User: The target is a bacterial hemerythrin-like domain-containing protein, possibly a single domain of it, and the starting design is an 89-residue minibinder.

Target: MEGMLRDPNLVPLSRQHQHALALCVRINRAALATPGEVKAWQSEIQQHFEQEIRFHFAAEEKHLFPAARQYPDLVSLADELVAEHKQLREYFAQSAAGALDEAGVRRFAETLSGHIRKEERQLFEELQRRMTPPMLAEVGEQIDHALGAGPETCITPTESILKNL

Starting design: QEESAEELEQTIEELFKELRNAGPNSEDAERLMQELLQIAEENADNEELKEYIMDLLAQFRPDYYDDDNDEFSRILDEIGYRVFQLAIR

Predicted complex (target, then binder):
Amino acid sequence: MEGMLRDPNLVPLSRQHQHALALCVRINRAALATPGEVKAWQSEIQQHFEQEIRFHFAAEEKHLFPAARQYPDLVSLADELVAEHKQLREYFAQSAAGALDEAGVRRFAETLSGHIRKEERQLFEELQRRMTPPMLAEVGEQIDHALGAGPETCITPTESILKNL
Amino acid sequence: QEESAEELEQTIEELFKELRNAGPNSEDAERLMQELLQIAEENADNEELKEYIMDLLAQFRPDYYDDDNDEFSRILDEIGYRVFQLAIR
């Protein structure tokens, strides 16, 4: 019973974390046996960035991380998360250029999944404990506005095992 | 008694087959959602199982393409998010 219900003001970001983590899980289970498979995964990785993740990163950088920096002992965590965004943007740029090999795609998935888990388990947990309901509502409103500017998510998965069930 | 990982995966696959056959019928979809969540809750320490459920949900979308499936897509997204909450803890 260590369940920490995600605060409604953070749920929009957390739902996008679910989408990104699912991508990582699918990559981890994928064979990545041929250059064609690696190319297809890079195309899907780029679609996730263009359709959802770039707005997600921007919303966090503009509205969430500054709120975290109001707590001196969370500044180091916010710095780490910003640095991970920079690293992940480099992976996304490489995927758009077709520059990731199999190992690069797997390192991307490991980096992204670790980033998501750090945000959920450390940052979001601490902000929910510390921020008052009005402070969370203000940040939540800013996040909703920032995420609403993005396009509808239209991503074609690289494979589907459900058609074979 | 606990089921083996293989048996649990087979049970989950059968639930997804039922979801596919039920289509946008929200009563069956809600029941099947609760069964998936119960499996995930009863196996909270099994990260691989929870990730498997998320993988299946993420790939389920290619099986529907018309406007009648918008509610079904929303239900699947909700199932995926709730399993994610259990997995991330």
């Amino acid at each position: 019973m260590e369940g920490m219900l995600r605060d409604p003001n953070l749920v929009p970001l957390s739902r996008q974390h679910q989408h990104a983590l699912a991508l990582c899980v699918r990559i981890n289970r994928a064979a990545l046996a041929t250059p064609g498979e690696v190319k297809a995964w890079q195309s899907e990785i780029q679609q996730h960035f263009e359709q959802e993740i770039r707005f997600h990163f921007a919303a966090e950088e503009k509205h969430l991380f500054p709120a975290a920096r109001q707590y001196p002992d969370l500044v180091s965590l916010a710095d780490e998360l910003v640095a991970e965004h920079k690293q992940l943007r480099e992976y996304f740029a490489q995927s758009a250029a077709g520059a990731l090999d199999e190992a690069g795609v797997r390192r991307f998935a490991e980096t992204l999944s670790g980033h998501i888990r750090k945000e959920e388990r450390q940052l979001f947990e601490e902000l929910q404990r510390r921020m008052t309901p009005p402070m969370l509502a203000e940040v939540g409103e800013q996040i909703d506005h920032a995420l609403g500017a993005g396009p509808e998510t239209c991503i074609t998965p690289t494979e589907s095992i459900l058609k074979n069930l | 008694q606990e089921e083996s990982a293989e048996e649990l995966e087979q049970t989950i696959e059968e639930l997804f087959k039922e979801l596919r056959n039920a289509g946008p019928n929200s009563e069956d979809a809600e029941r099947l959602m609760q069964e998936l969540l119960q499996i995930a809750e009863e196996n909270a320490d099994n990260e691989e199982l929870k990730e498997y459920i998320m993988d299946l949900l993420a790939q389920f979308r290619p099986d529907y393409y018309d406007d009648d499936n918008d509610e079904f897509s929303r239900i699947l997204d909700e199932i995926g998010y709730r399993v994610f909450q259990l997995a991330i803890r």

Where do they meet?

Expert: The site is mostly helical, including the target's stretches from V11 to R29 and from I116 to R121. It mixes nonpolar side chains with charged ones, especially arginines. The binder faces it mainly with helices 3 and 4. All the structures and outcomes here are computed predictions, assessed at the interface, not measurements.

User: What does the binder mutation F84->T do?

Expert: It is predicted to bind far worse. F84, on helix 4, rests against the target's H17, Q18, L21, I116 and E120. With threonine, no reliable pose emerges, probably because this short side chain cannot cover the same surface.

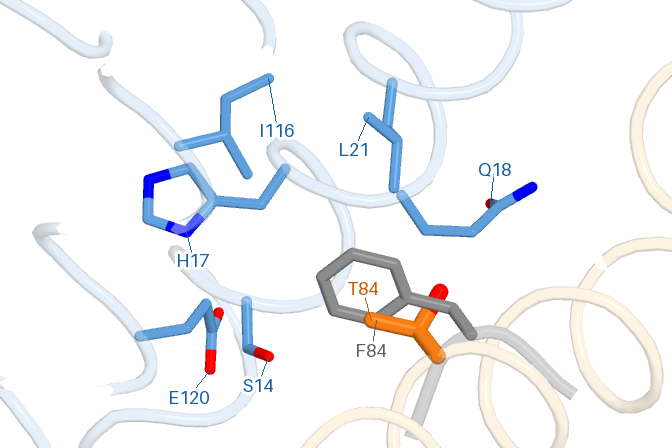
F84->T laid onto the earlier pose near H17, Q18 and L21, with the old side chain gray, the new one orange and target residues blue. These views use one predicted model apiece and draw its polar contacts as dashes; a bond that most other predictions lack is treated as absent in the text.

User: And F84->Y?

Expert: The modelled interface deteriorates. Tyrosine keeps most of the ring's contacts and hydrogen-bonds to the target's E120, but loses I116. The new bond may not repay the cost of accommodating a hydroxyl.

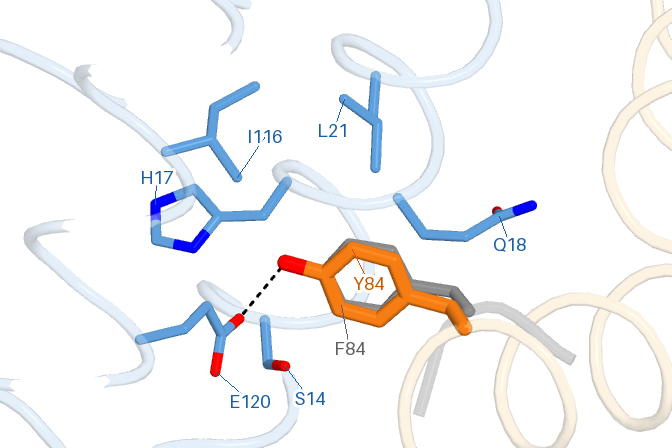
F84->Y beside the target's L21, I116 and E120.

User: What about F84->K?

Expert: Lysine is predicted to be very harmful, leaving the binder without a dependable placement. A flexible, charged chain is presumably a poor substitute for a flat, nonpolar ring.

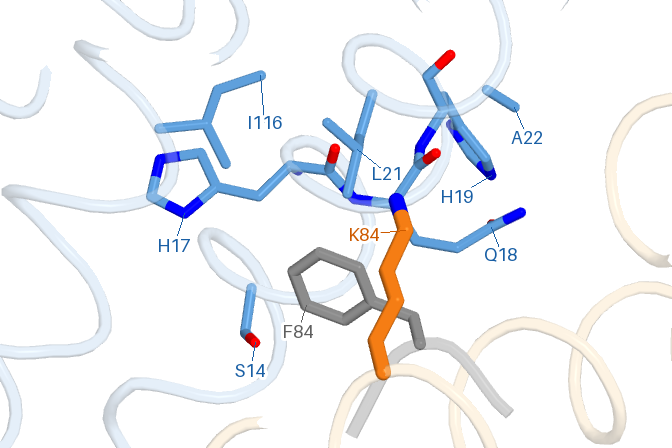
F84->K laid onto the earlier pose near the target's H17, Q18 and L21.

User: How does E51->W on helix 3 fare?

Expert: It scores about the same. E51 touches the target's V25 and forms a salt bridge with R117, whereas tryptophan lies against L21, V25 and R117. Broader packing may offset the lost charge pair. The starting design stays the best design so far.

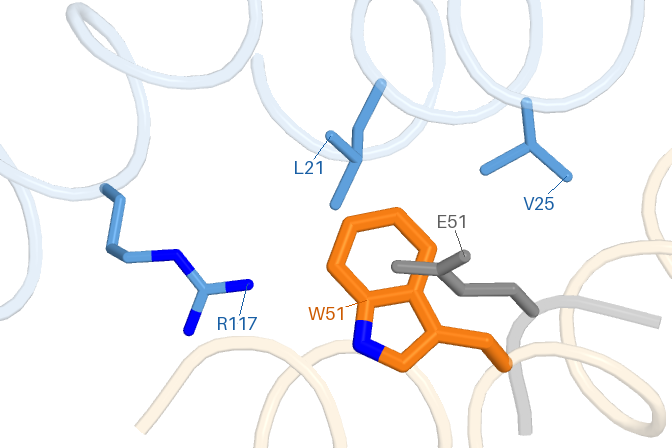
E51->W with the target's L21, V25 and R117.

User: What happens with F84->R?

Expert: It is predicted to bind worse. The binder adopts a different pose, in which arginine forms a salt bridge with the target's E152, away from the patch phenylalanine covers. As with lysine, the charge seems ill suited to that patch.

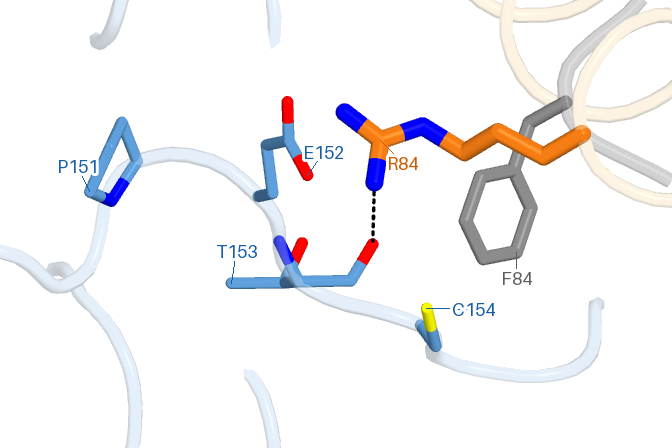
F84->R near the target's E152 and T153, with the old binder laid onto the new pose.

User: And K17->R on helix 1?

Expert: That is predicted to be harmless, with no real gain. Both residues are positive and only graze the target's L165, so little changes.

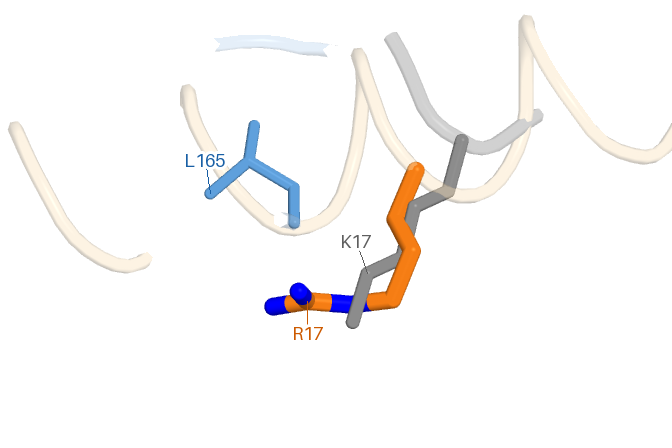
K17->R beside the target's L165.

User: What does M54->E do?

Expert: It is predicted to diminish binding sharply. M54, on helix 3, leans on the target's L21, and with glutamate the complex has no convincing pose. Placing a charge against leucine is the likely problem.

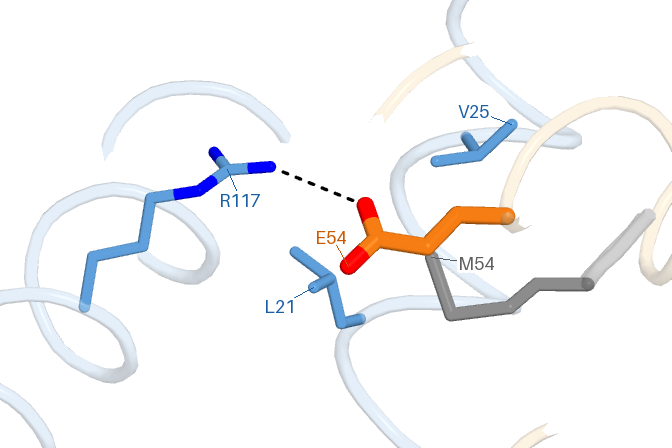
M54->E with the target's L21, V25 and R117.

User: What about F16->G?

Expert: The modelled interface improves greatly. F16, on helix 1, only brushes the target's L162 and L165, and glycine makes no consistent contact. The pose shifts, however: the binder's E51 gains a salt bridge with the target's R121, A58 meets V25, and P62 meets R26. The benefit seems indirect, perhaps because removing the ring lets the binder settle differently. This becomes the best design so far, and the next mutation builds on it.

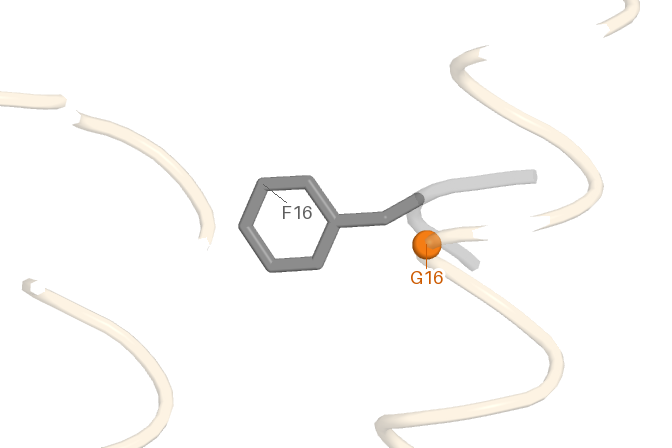
F16->G with the old binder laid onto the new pose and no target residue close enough to draw.

User: How does D77->F on helix 4 do?

Expert: It is inferior by the score. D77 now sits near the target's E152, a like charge. Phenylalanine removes that pairing and touches H19, but the binder's P62 loses the target's R26, P157 and E159. Those distant losses may outweigh the local relief.

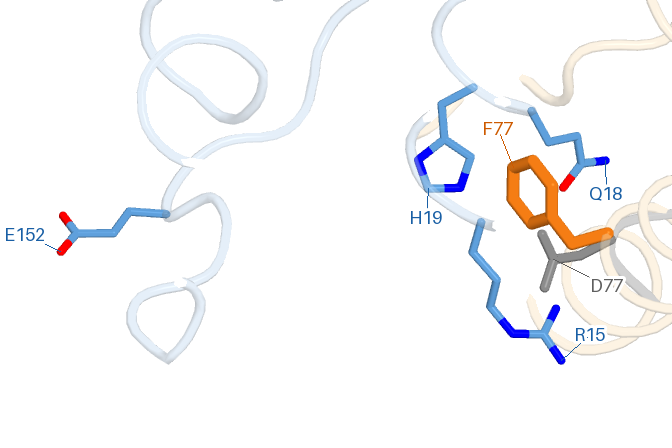
D77->F among the target's R15, Q18, H19 and E152.

User: And F84->A?

Expert: Alanine is predicted to bind much worse. In the best design so far, the ring still covers the target's H17, Q18, L21 and E120. A methyl group yields no trustworthy pose, which suggests the ring remains an anchor after the shift.

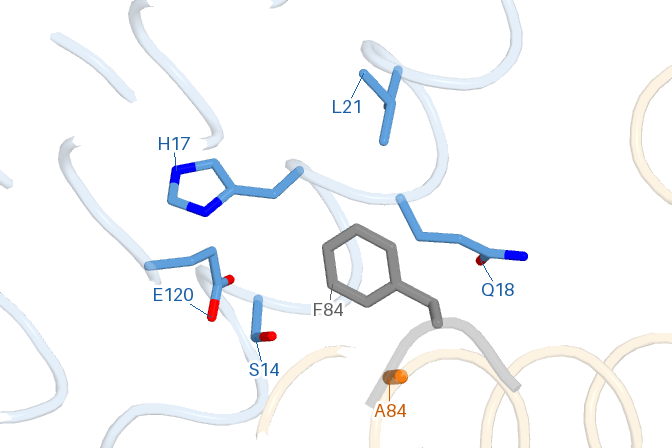
F84->A laid onto the earlier pose near the target's H17, Q18, L21 and E120.

User: What comes of Q59->H?

Expert: The modelled interface deteriorates badly. Q59, on helix 3, lies against the target's R29 and hydrogen-bonds to it, while histidine finds no lasting partner. The pose moves, the binder's P62 and Y65 leave the target's P157, and the binder's A87 loses its backbone hydrogen bond to R121. The stiffer ring may fit poorly here.

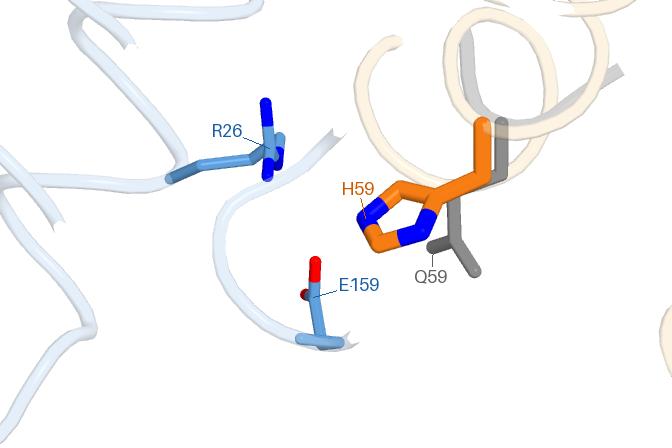
Q59->H near the target's R26 and E159, with the old binder laid onto the new pose.

User: What about M54->I?

Expert: Predicted binding is essentially unchanged. The pose shifts, and isoleucine touches the target's A22 and V25 instead of L21. The binder's Y52 and D55 gain contact with R29, while its E51 loses the R121 salt bridge and its A58 leaves A22. Given the glutamate result, nonpolar character seems to matter more than exact shape. M54 is retained.

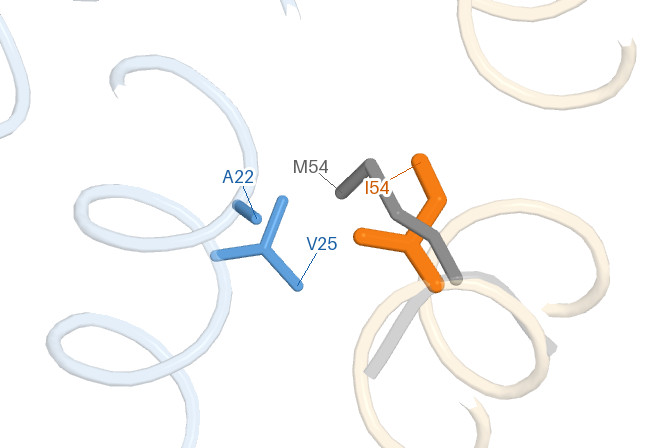
M54->I beside the target's A22 and V25, with the old binder laid onto the new pose.

User: And E51->F?

Expert: It is predicted to be very harmful. Salt bridges to the target's R117 and R121 give way to packing against L21, V25 and R117. The pose shifts, costing the binder's Q59 its hydrogen bond to R29, its A87 the backbone bond to R121, and its R89 the contact with M4. Tryptophan is tolerated in the starting design with the same local partners, so these do not explain the drop. The difference may lie in the pose that comes with G16.

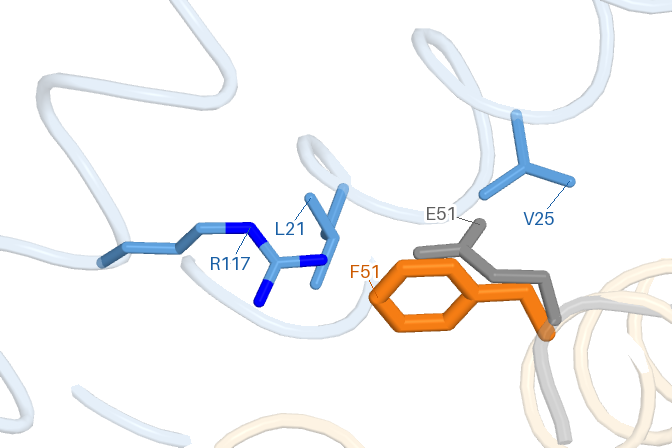
E51->F near the target's L21, V25 and R117, with the old binder laid onto the new pose.

User: What does E51->Q do?

Expert: It comes out about level by the score. Glutamine trades the salt bridges for a hydrogen bond to the target's R117. Elsewhere, the binder's Q59 loses its bond to R29, and its Y65 leaves P157. The charge at position 51 thus appears dispensable, and losing it cannot alone explain the phenylalanine result. The best design so far keeps E51.

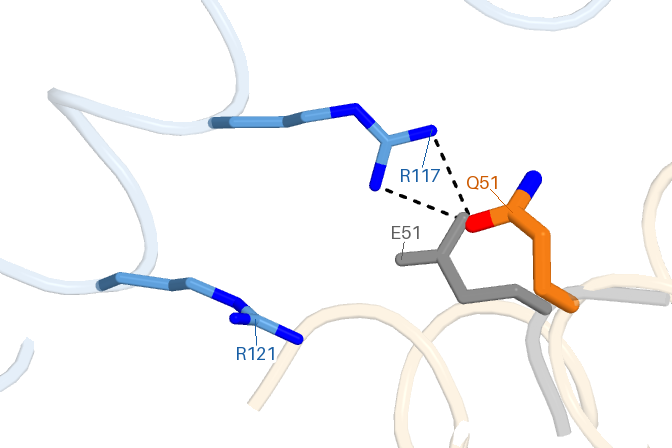
E51->Q with the target's R117 and R121.

User: How does I88->A on helix 4 fare?

Expert: It is predicted to diminish binding. Alanine keeps the backbone hydrogen bond to the target's R121 but gives up isoleucine's packing against R117 and E120. The binder's P62 also loses the target's P157, and its R89 loses L5. Even charged residues have nonpolar stems, and alanine is probably too short to reach them.

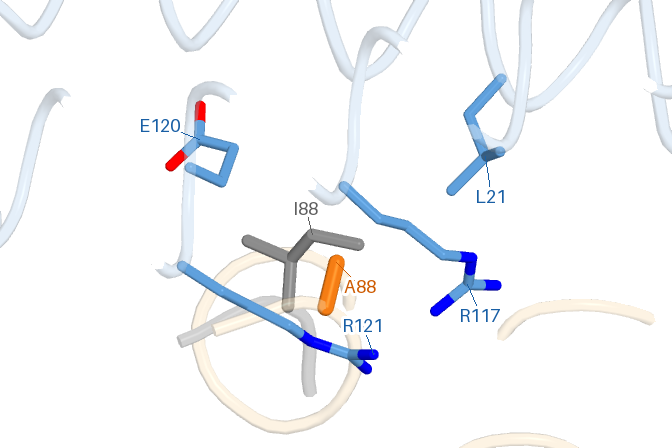
I88->A among the target's L21, R117, E120 and R121.

User: And Q59->E?

Expert: It is predicted to bind better and becomes the best design so far. Glutamine's hydrogen bond to the target's R29 disappears, and glutamate only skims that residue. The binder's D55 gains a backbone hydrogen bond with R29 and its R61 meets H19, although its R89 leaves L5 and R6. A negative charge may suit this arginine-rich area, but no salt bridge forms at position 59, so the cause is uncertain.

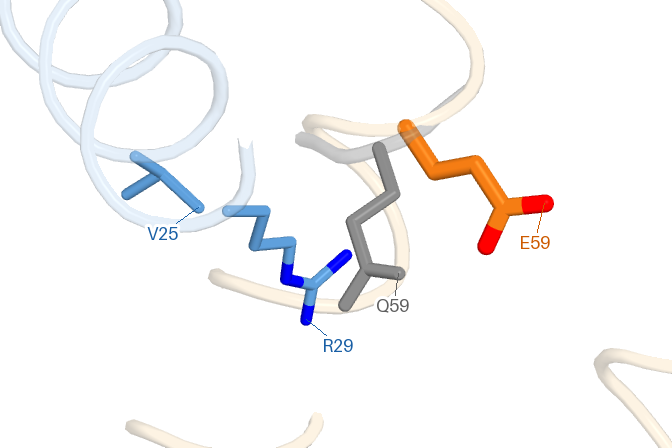
Q59->E near the target's V25 and R29.

User: Which design is best overall?

Expert: The one carrying F16->G and Q59->E. It is predicted to bind far better than the start, and its interface is modelled with confidence.

Final design: QEESAEELEQTIEELGKELRNAGPNSEDAERLMQELLQIAEENADNEELKEYIMDLLAEFRPDYYDDDNDEFSRILDEIGYRVFQLAIR

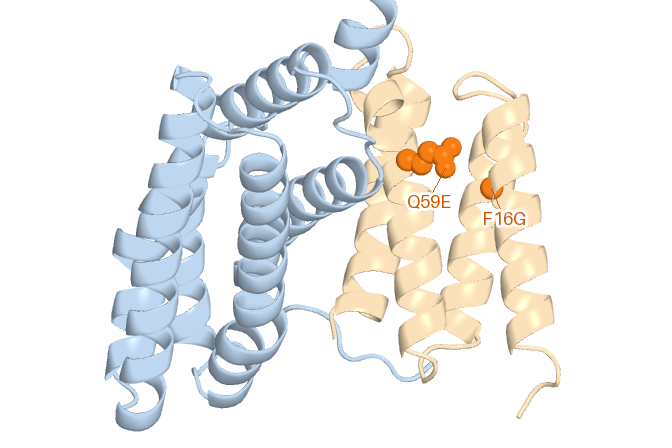
The final complex, with the target pale blue, the binder pale orange and the side chains that differ from the start as orange spheres.

User: So what does this target want from a binder?

Expert: On helix 4, the predictions favor phenylalanine at 84, against the target's H17, Q18, L21 and E120, and a sizeable nonpolar residue at 88, against R117 and E120. On helix 3, they favor methionine or isoleucine at 54, glutamate or glutamine at 51 facing R117, and glutamate at 59 near R29. Glycine at binder position 16 is favored over phenylalanine, apparently through its effect on the pose.

Other contacts support the final model but are not tested by mutation. The binder's Y81 lies along the target's V11, S14 and R15, its E78 pairs with R15, and its P62 and Y65 cover P157.

The predictions argue against small, charged or hydroxyl-bearing replacements at binder position 84, alanine at 88 and glutamate at 54. In the G16 design, they also disfavor histidine at 59 and phenylalanine at 51 or 77. A new local contact is worth weighing against whatever the rest of the interface loses.